The binder, a 67-residue minibinder, covers a patch on a nitroreductase family protein from a Candidatus Bathyarchaeota archaeon. The patch is made of short helical stretches and neighbouring loops, with aromatic side chains bordered by charged and polar ones. All structures and outcomes here are computed rather than measured, with each effect resting on how a structure prediction model rates the interface.

Target sequence: MELIKLMKDRRSIRKYKGTPVSLEKVYQILEAGRYAPSGANLQPWIYIVITEESVKERIREECERVERKFHRKAPERFKAWLKEQGITPEKRFLTEAPILVVVAAYTKAPYWLESTWISIAYILLSVQSQGLGTLTYTPSETAFLNDILGLPSDYRPVAILPIGYPAEAPSPSTRPRKPLEQIVHLNRYGNKLELDEKCEDWVRVRVNP

Starting binder: DDALVRRVERLAAAAFPDSEFRRAVMSYIRFVARSSSGSARRDLEDLLEWLRDGLRDSGNAAALEEF

A model of the two together, with the target as the first chain:
């Protein structure tokens, strides 16, 4: 599969089949993540693979408690809008996905957060390449994960990745992306590439160096 | 109104750096900002107050001084 196609096809998946995910697939996914670059090659990330239902249930309960706290204090117009959008504190994917991976990082390493997000990005693509689905989920508060998972205080959870076979209908469209001419600057901020005013497919011309 | 929207967006980013709830807040800000409703300013001001309270509770006083 072409790398750019893989990136374009990847979507956040919030509904999962109960079909088990093999340990082999999990290791292949995490192998991709461990090859991410990091500051001073310190590789500050760790992966906590969670398969036990009781642990997933405890994590979901705490995530939903944190979300309910913020939801309760929100302005009434915003709460009404959330209800209309079907956005609730409920995080069913945390128990419906057969696997959760909590990605945490050693906070004393330089660039620990940036390095860890590179690892997560590699994982997202690897999950897609295995025919699985995932999303990146960071609760508004993460300290409860240290208690649940026994993490030392100098390790901070960065994201929870549910992993499983998608139960959502395929969607061919992705969220729109800004065109390259809007985000690319030549040599200096604000210095845009000169476009051929007669060429309507500028992106094709500029993407193939 | 663009200035108010940008202030609310900056505060939301500071209050909820990496949560899925932040994405919902950002979507709502954009929804209200695109609305031609007469209550759009009030809705953004209510959201701003709520975000300030959230930052005050988290102890992020530097971000509060900007707002």
């Amino acid at each position: 599969m072409e790398l750019i196609k893989l990136m374009k096809d990847r979507r956040s998946i919030r509904k999962y089949k109960g079909t088990p995910v093999s340990l082999e697939k999990v290791y292949q996914i995490l192998e991709a993540g461990r090859y991410a670059p990091s500051g001073a090659n310190l590789q500050p990330w760790i992966y906590i693979v969670i398969t036990e239902e009781s642990v997933k249930e405890r994590i979901r309960e705490e995530c939903e408690r944190v979300e309910r706290k913020f939801h309760r204090k929100a302005p009434e117009r915003f709460k009404a809008w959330l209800k209309e959008q079907g956005i609730t504190p409920e995080k069913r994917f945390l128990t419906e996905a057969p696997i959760l991976v909590v990605v945490a990082a050693y906070t004393k390493a330089p660039y620990w957060l940036e390095s860890t997000w590179i690892s997560i990005a590699y994982i997202l693509l690897s999950v897609q390449s295995q025919g699985l689905g995932t999303l990146t989920y960071t609760p508004s508060e993460t300290a409860f994960l240290n208690d649940i998972l026994g993490l030392p205080s100098d390790y901070r959870p960065v994201a929870i990745l549910p992993i499983g076979y998608p139960a959502e209908a395929p969607s061919p469209s992705t969220r729109p992306r800004k065109p390259l001419e809007q985000i690319v600057h030549l040599n200096r901020y604000g210095n845009k590439l000169e476009l051929d005013e007669k060429c309507e497919d500028w992106v094709r011309v500029r993407v193939n160096p | 109104d663009d200035a108010l929207v940008r202030r609310v967006e900056r505060l939301a980013a500071a209050a909820f750096p990496d949560s899925e709830f932040r994405r919902a807040v950002m979507s709502y800000i954009r929804f209200v900002a695109r609305s031609s409703s007469g209550s759009a300013r009030r809705d953004l001001e209510d959201l701003l107050e709520w975000l300030r309270d959230g930052l005050r509770d988290s102890g992020n006083a530097a971000a509060l001084e900007e707002f």

At the start, the binder's helix 2 lies against the target's Phe78, Trp81 and Ile87, and its Glu20 pairs with the target's Arg14 and Lys91. Helix 3 covers the target stretch from Phe70 to Phe78. Substitutions always refer to the binder.

## Trial 1

V25E+W50M is a poorer predicted binder than the starting design. Val25 in helix 2 originally rests on the target's Phe78, while Trp50 in helix 3 spans Phe70, Lys73, Ala74, Pro75 and Phe78. The variant cannot be placed reliably; burying a charge or losing the broad ring could each be responsible.

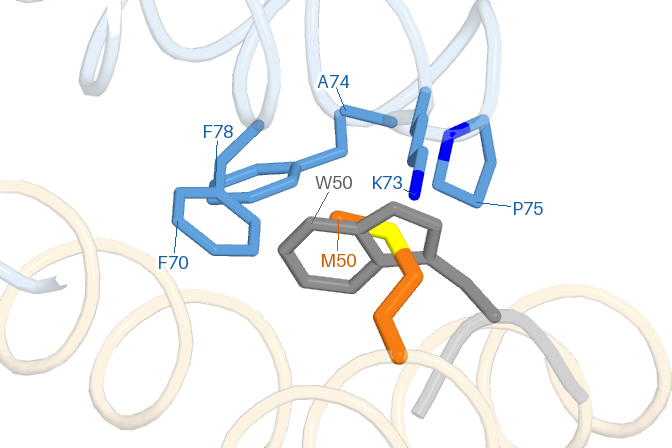
W50M near the target's Phe70, Pro75 and Phe78, with the old side chain gray, the new one orange and target residues blue. In every panel, a dashed line is a polar contact in that particular model; the description keeps to bonds found in a majority of the models.

## Trial 2

With W50I alone, predicted affinity falls. The binding mode again becomes uncertain. Isoleucine is hydrophobic, but probably too small to replace the indole's packing, and its side chain cannot supply Trp50's hydrogen bond to the backbone of the target's Lys73.

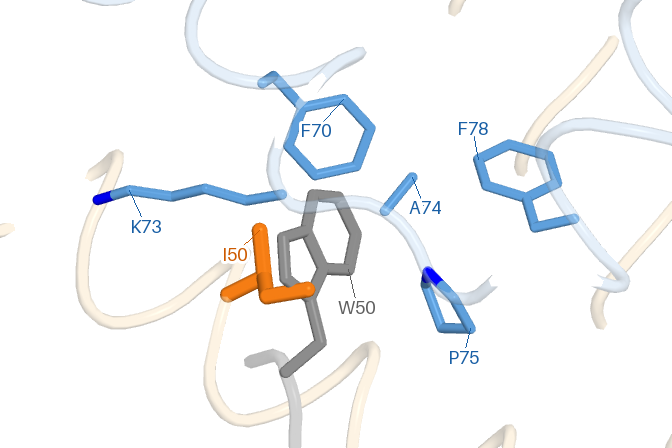
W50I with the target's Phe70, Lys73, Pro75 and Phe78.

## Trial 3

D18H+F31R leaves the score about level, and the starting design stays. In the binder's loop, His18 packs and makes a backbone hydrogen bond with the target's Thr138, which Asp18 only grazes. Arg31 leans on the target's Trp81 as Phe31 does. Elsewhere, Ala24 loses the target's Ile87, so gains and losses may cancel.

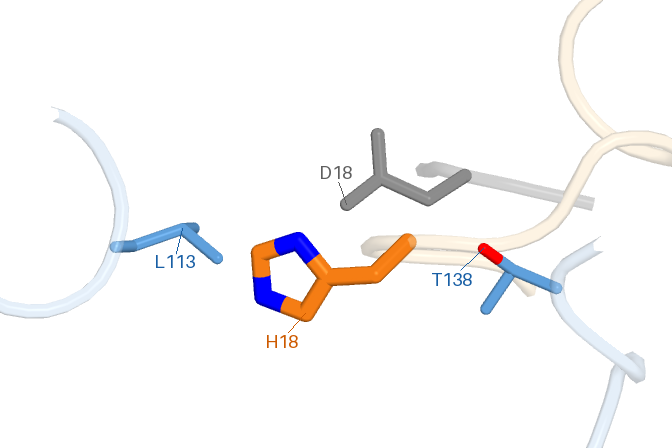
D18H beside the target's Leu113 and Thr138.

## Trial 4

D18R+F31R is inferior to the starting design by the score. No dependable arrangement emerges. Only position 18 differs from the previous trial, which suggests that a long, positive arginine suits this loop less well than histidine, at least alongside Arg31.

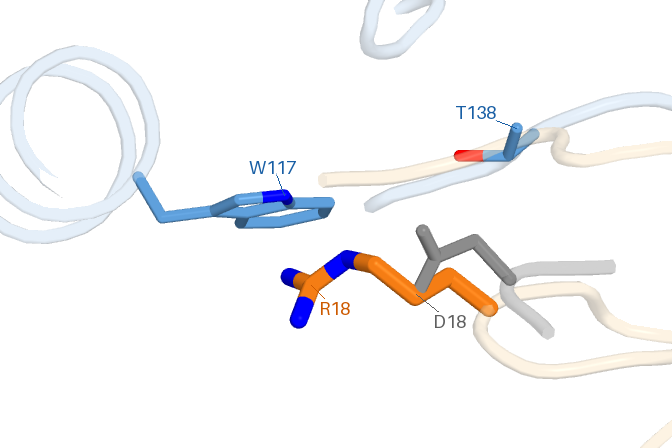
D18R, overlaid on the earlier pose, with the target's Trp117 and Thr138.

## Trial 5

Predicted affinity is lower for F16L+L47K. The original Phe16 touches the target's Phe70, and Leu47 sits on Pro75 and Phe78. The variant's placement is uncertain. A lysine charge on that nonpolar surface is a plausible cost, though the two substitutions are not separated.

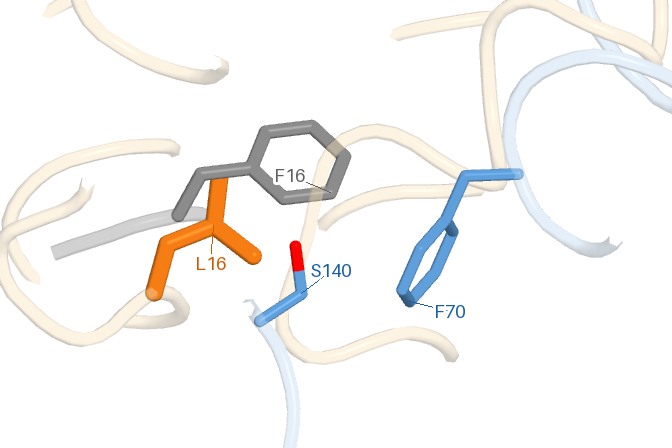
F16L, overlaid on the earlier pose, with the target's Phe70 and Ser140.

## Trial 6

Y28P gives a poorer predicted binder. Tyr28 lies against the target's Arg77, Phe78 and Trp81, and without it the model finds no convincing fit. Proline removes the aromatic ring and may also distort helix 2.

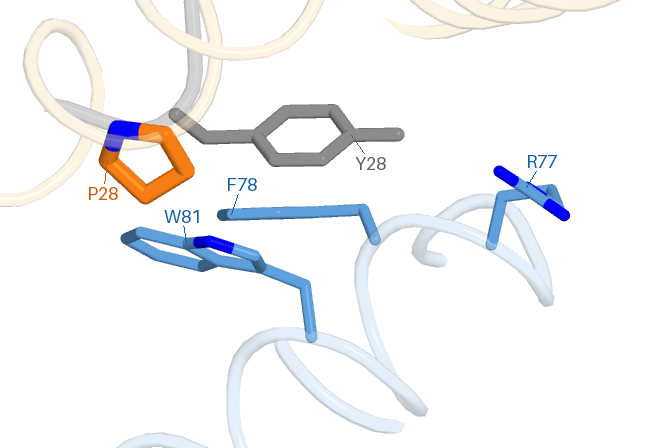
Y28P, overlaid on the earlier pose, with the target's Arg77, Phe78 and Trp81.

## Trial 7

D46M makes little difference to predicted affinity and is not kept. Methionine meets the target's Pro75 just as aspartate does, so this helix 3 position seems to need no particular charge.

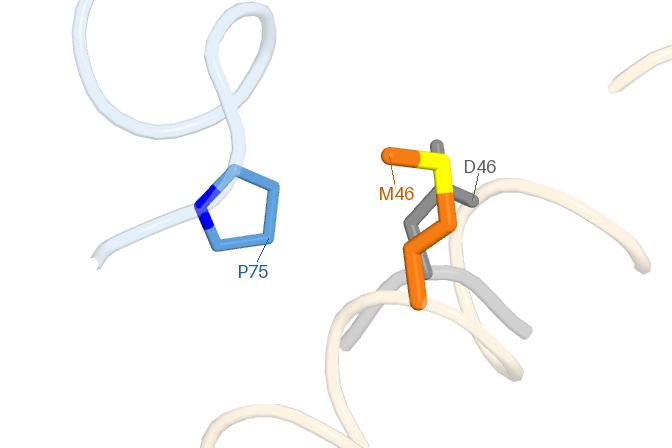
D46M next to the target's Pro75.

## Trial 8

With A24E, predicted affinity rises, making this the best design so far. Glu24 keeps alanine's contact with the target's Ile87. The new interactions are in the binder's loop: Asp18 hydrogen-bonds to the target's Tyr137 and touches Pro139, and Ser19 pairs backbone to backbone with Thr138. The benefit may therefore be indirect, through how the loop sits.

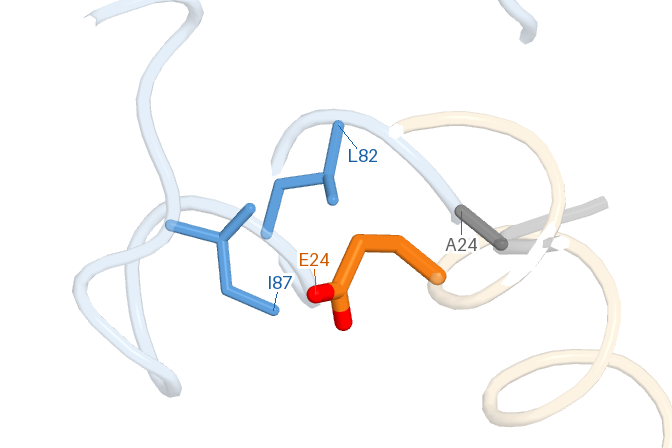
A24E near the target's Leu82 and Ile87.

## Trial 9

Y28Q is a far poorer predicted binder than the A24E design. Tyr28's packing against the target's Phe78 and Trp81 gives way to an unresolved binding mode. Glutamine fits helices well, so the missing ring is the likely cost shared with Y28P.

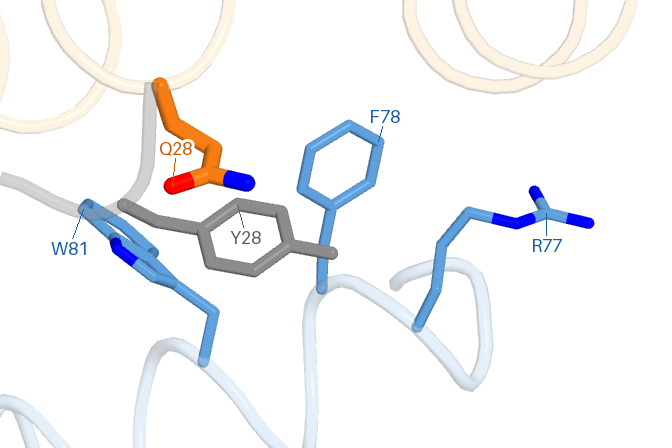
Y28Q with the target's Arg77, Phe78 and Trp81.

## Trial 10

F21Q scores about the same as the best design so far and is set aside. Phe21 nestles among the target's Glu67, Phe70, His71 and Phe78. In a shifted pose, Gln21 still touches Phe70 and hydrogen-bonds to Glu67 and the backbone of Ser140. Polar bonds apparently compensate for the lost aromatic packing.

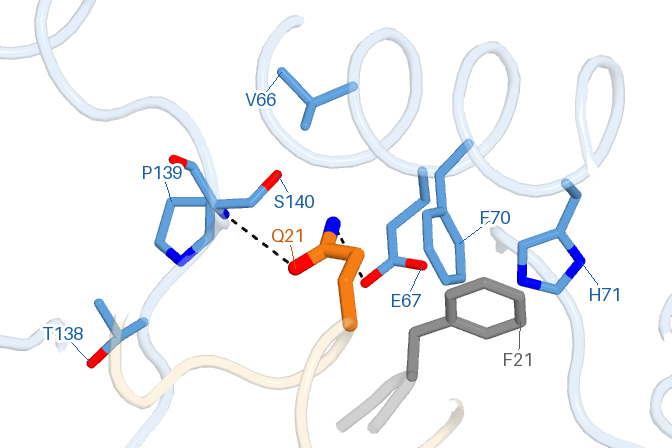
F21Q with the target's Glu67, Phe70, His71 and Ser140.

## Trial 11

E20R lowers predicted affinity. Glu20's salt bridge to the target's Arg14 disappears, and Arg20 pairs with Glu67 instead but lies close to the positive Lys91. The binder's Asp18 also loses its bonds to Lys91 and Tyr137. This basic corner seems to prefer an acid.

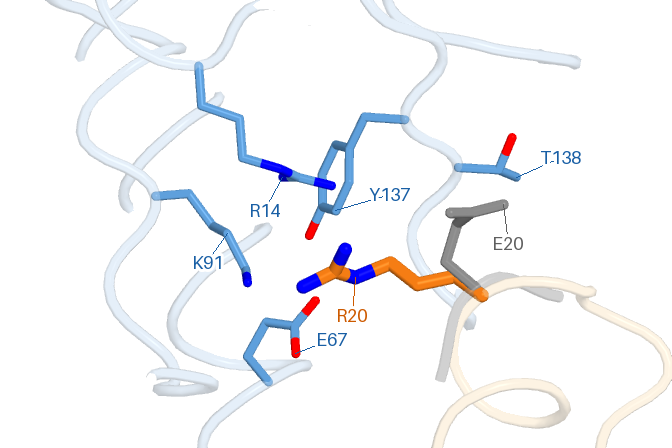
E20R, with the old binder overlaid on the new pose, near the target's Arg14, Glu67 and Lys91.

## Trial 12

L47W+W50V is inferior by the score. Trp47 keeps leucine's contacts with the target's Pro75 and Phe78, but Val50 reaches only Pro75, giving up Phe70, Lys73, Ala74 and Phe78. As with W50I, a smaller residue at 50 is the probable cost, and a tryptophan one turn away does not make up for it.

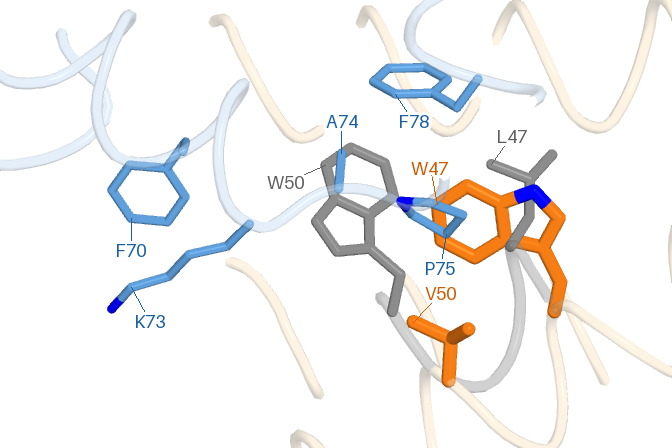
L47W+W50V against the target's Phe70, Pro75 and Phe78.

## Trial 13

V8A+G54V is a much better predicted binder and becomes the best design so far, retaining A24E. Position 8 in helix 1 has no lasting target contact either way. Val54 reaches the target's Phe70, which glycine does not, and the loop trades Asp18's bonds to Lys91 and Tyr137 for contacts with Thr138 and Ser140. Added hydrophobic packing is a likely contributor, but neither substitution is tested alone.

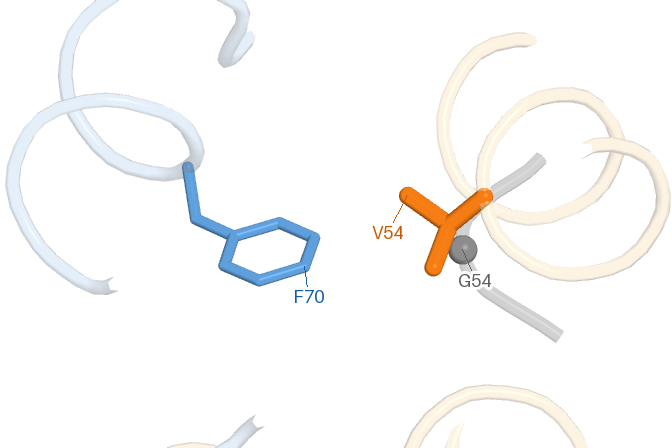
G54V beside the target's Phe70.

## Trial 14

Predicted affinity is essentially unchanged by F16M+D18E, so neither is adopted. Met16 preserves the packing on the target's Phe70. Glu18 loses the backbone hydrogen bond to Thr138, while the binder's Arg23 gains a bond to that threonine. The loop appears to accommodate conservative changes.

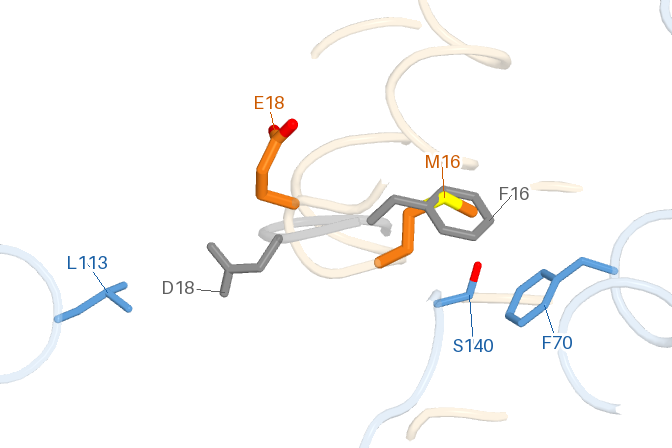
F16M+D18E with the target's Phe70, Leu113 and Ser140.

## Trial 15

With L47A, predicted affinity is lower. Leucine covers the target's Pro75 and Phe78, whereas alanine only brushes Pro75. The binder's Trp50 also loses Phe70, and Phe21 loses Leu82, suggesting that bulk here supports the surrounding packing.

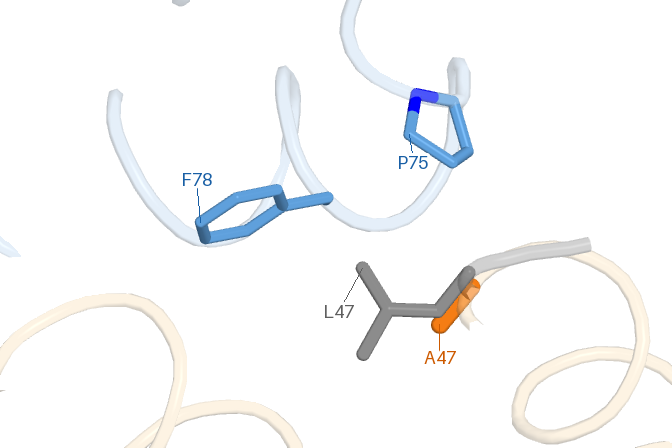
L47A with the target's Pro75 and Phe78.

## Trial 16

R22G is superior by the score and joins the best design so far. Neither arginine nor glycine at this helix 2 position holds a contact with the target, and the binder's Ser19 loses its interactions with the target's Ser140. The contacts do not explain the gain.

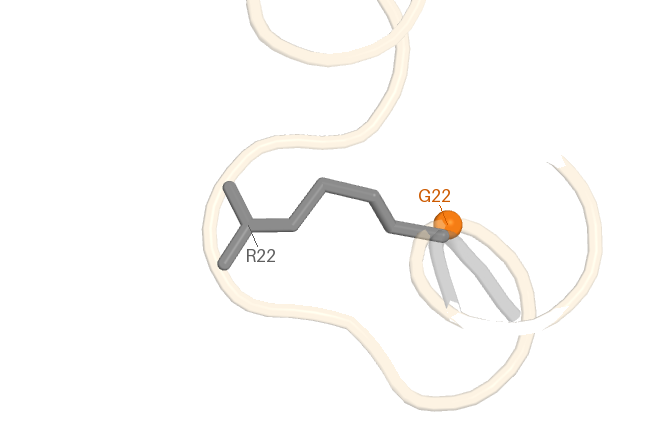
R22G, with no target residue close enough to be drawn.

## Trial 17

F31W leaves predicted affinity roughly where it is and is not carried forward. Tryptophan keeps the contact with the target's Trp81 and adds Arg77, but the larger ring brings no evident benefit.

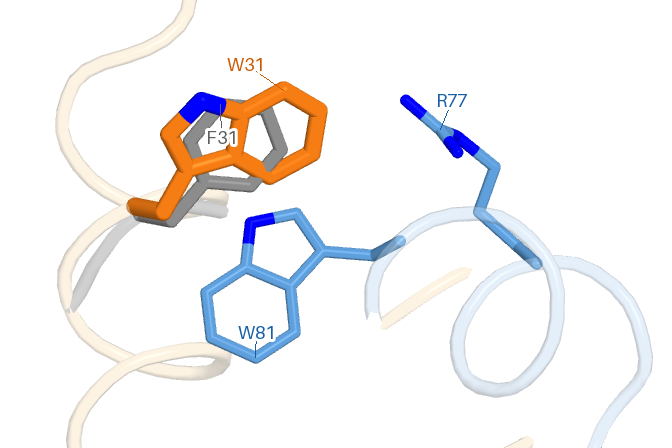
F31W beside the target's Arg77 and Trp81.

## Trial 18

Predicted affinity falls sharply with R23K+D46I. The binder adopts a different pose, in which Lys23 lacks arginine's light contact with the target's Thr136 and Thr138, and position 46 moves from Pro75 to Phe78. Methionine is tolerated at 46 in an earlier design, but β-branched isoleucine may behave differently; neither substitution can be singled out.

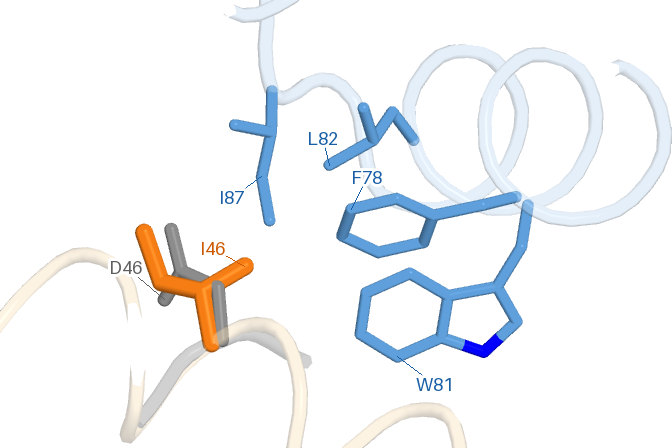
D46I, with the old binder overlaid on the new pose, near the target's Phe78, Trp81, Leu82 and Ile87.

## What this target wants

The best design overall comes from trial 16 and carries V8A+R22G+A24E+G54V. It is a far better predicted binder than the start, with a confidently modelled interface.

Final binder: DDALVRRAERLAAAAFPDSEFGREVMSYIRFVARSSSGSARRDLEDLLEWLRDVLRDSGNAAALEEF

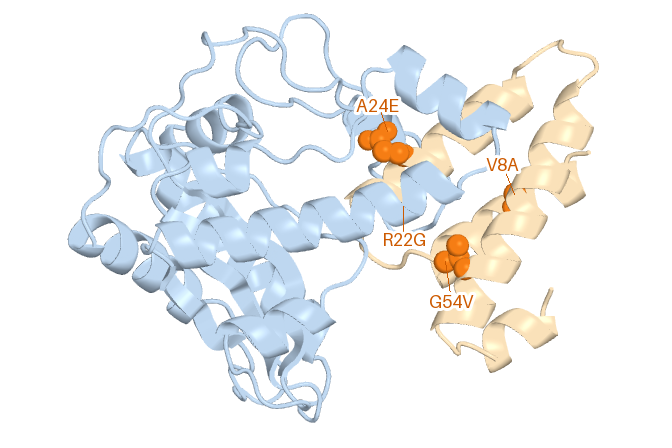
The final complex, with the target pale blue, the binder pale orange and side chains that differ from the start as orange spheres.

The predictions favor broad hydrophobic coverage of the target's Phe70, Pro75, Phe78 and Trp81. On the binder, that means an aromatic ring at 28, tryptophan at 50 and a bulky nonpolar residue at 47, with Val25 alongside and probably Val54 extending the patch onto Phe70. They also favor an acid at 20, facing the target's Arg14 and Lys91, and a loop that hydrogen-bonds to Thr138. Glu24 and Gly22 help for less direct reasons.

Binder positions 16, 21 and 31 accept some alternatives without a predicted gain, as does 46 with methionine. The computed results argue against shrinking 47 or 50, removing the ring at 28, reversing the charge at 20, or combining Lys23 with Ile46. Less certainly, they discourage arginine at 18 and charged side chains at 25 or 47.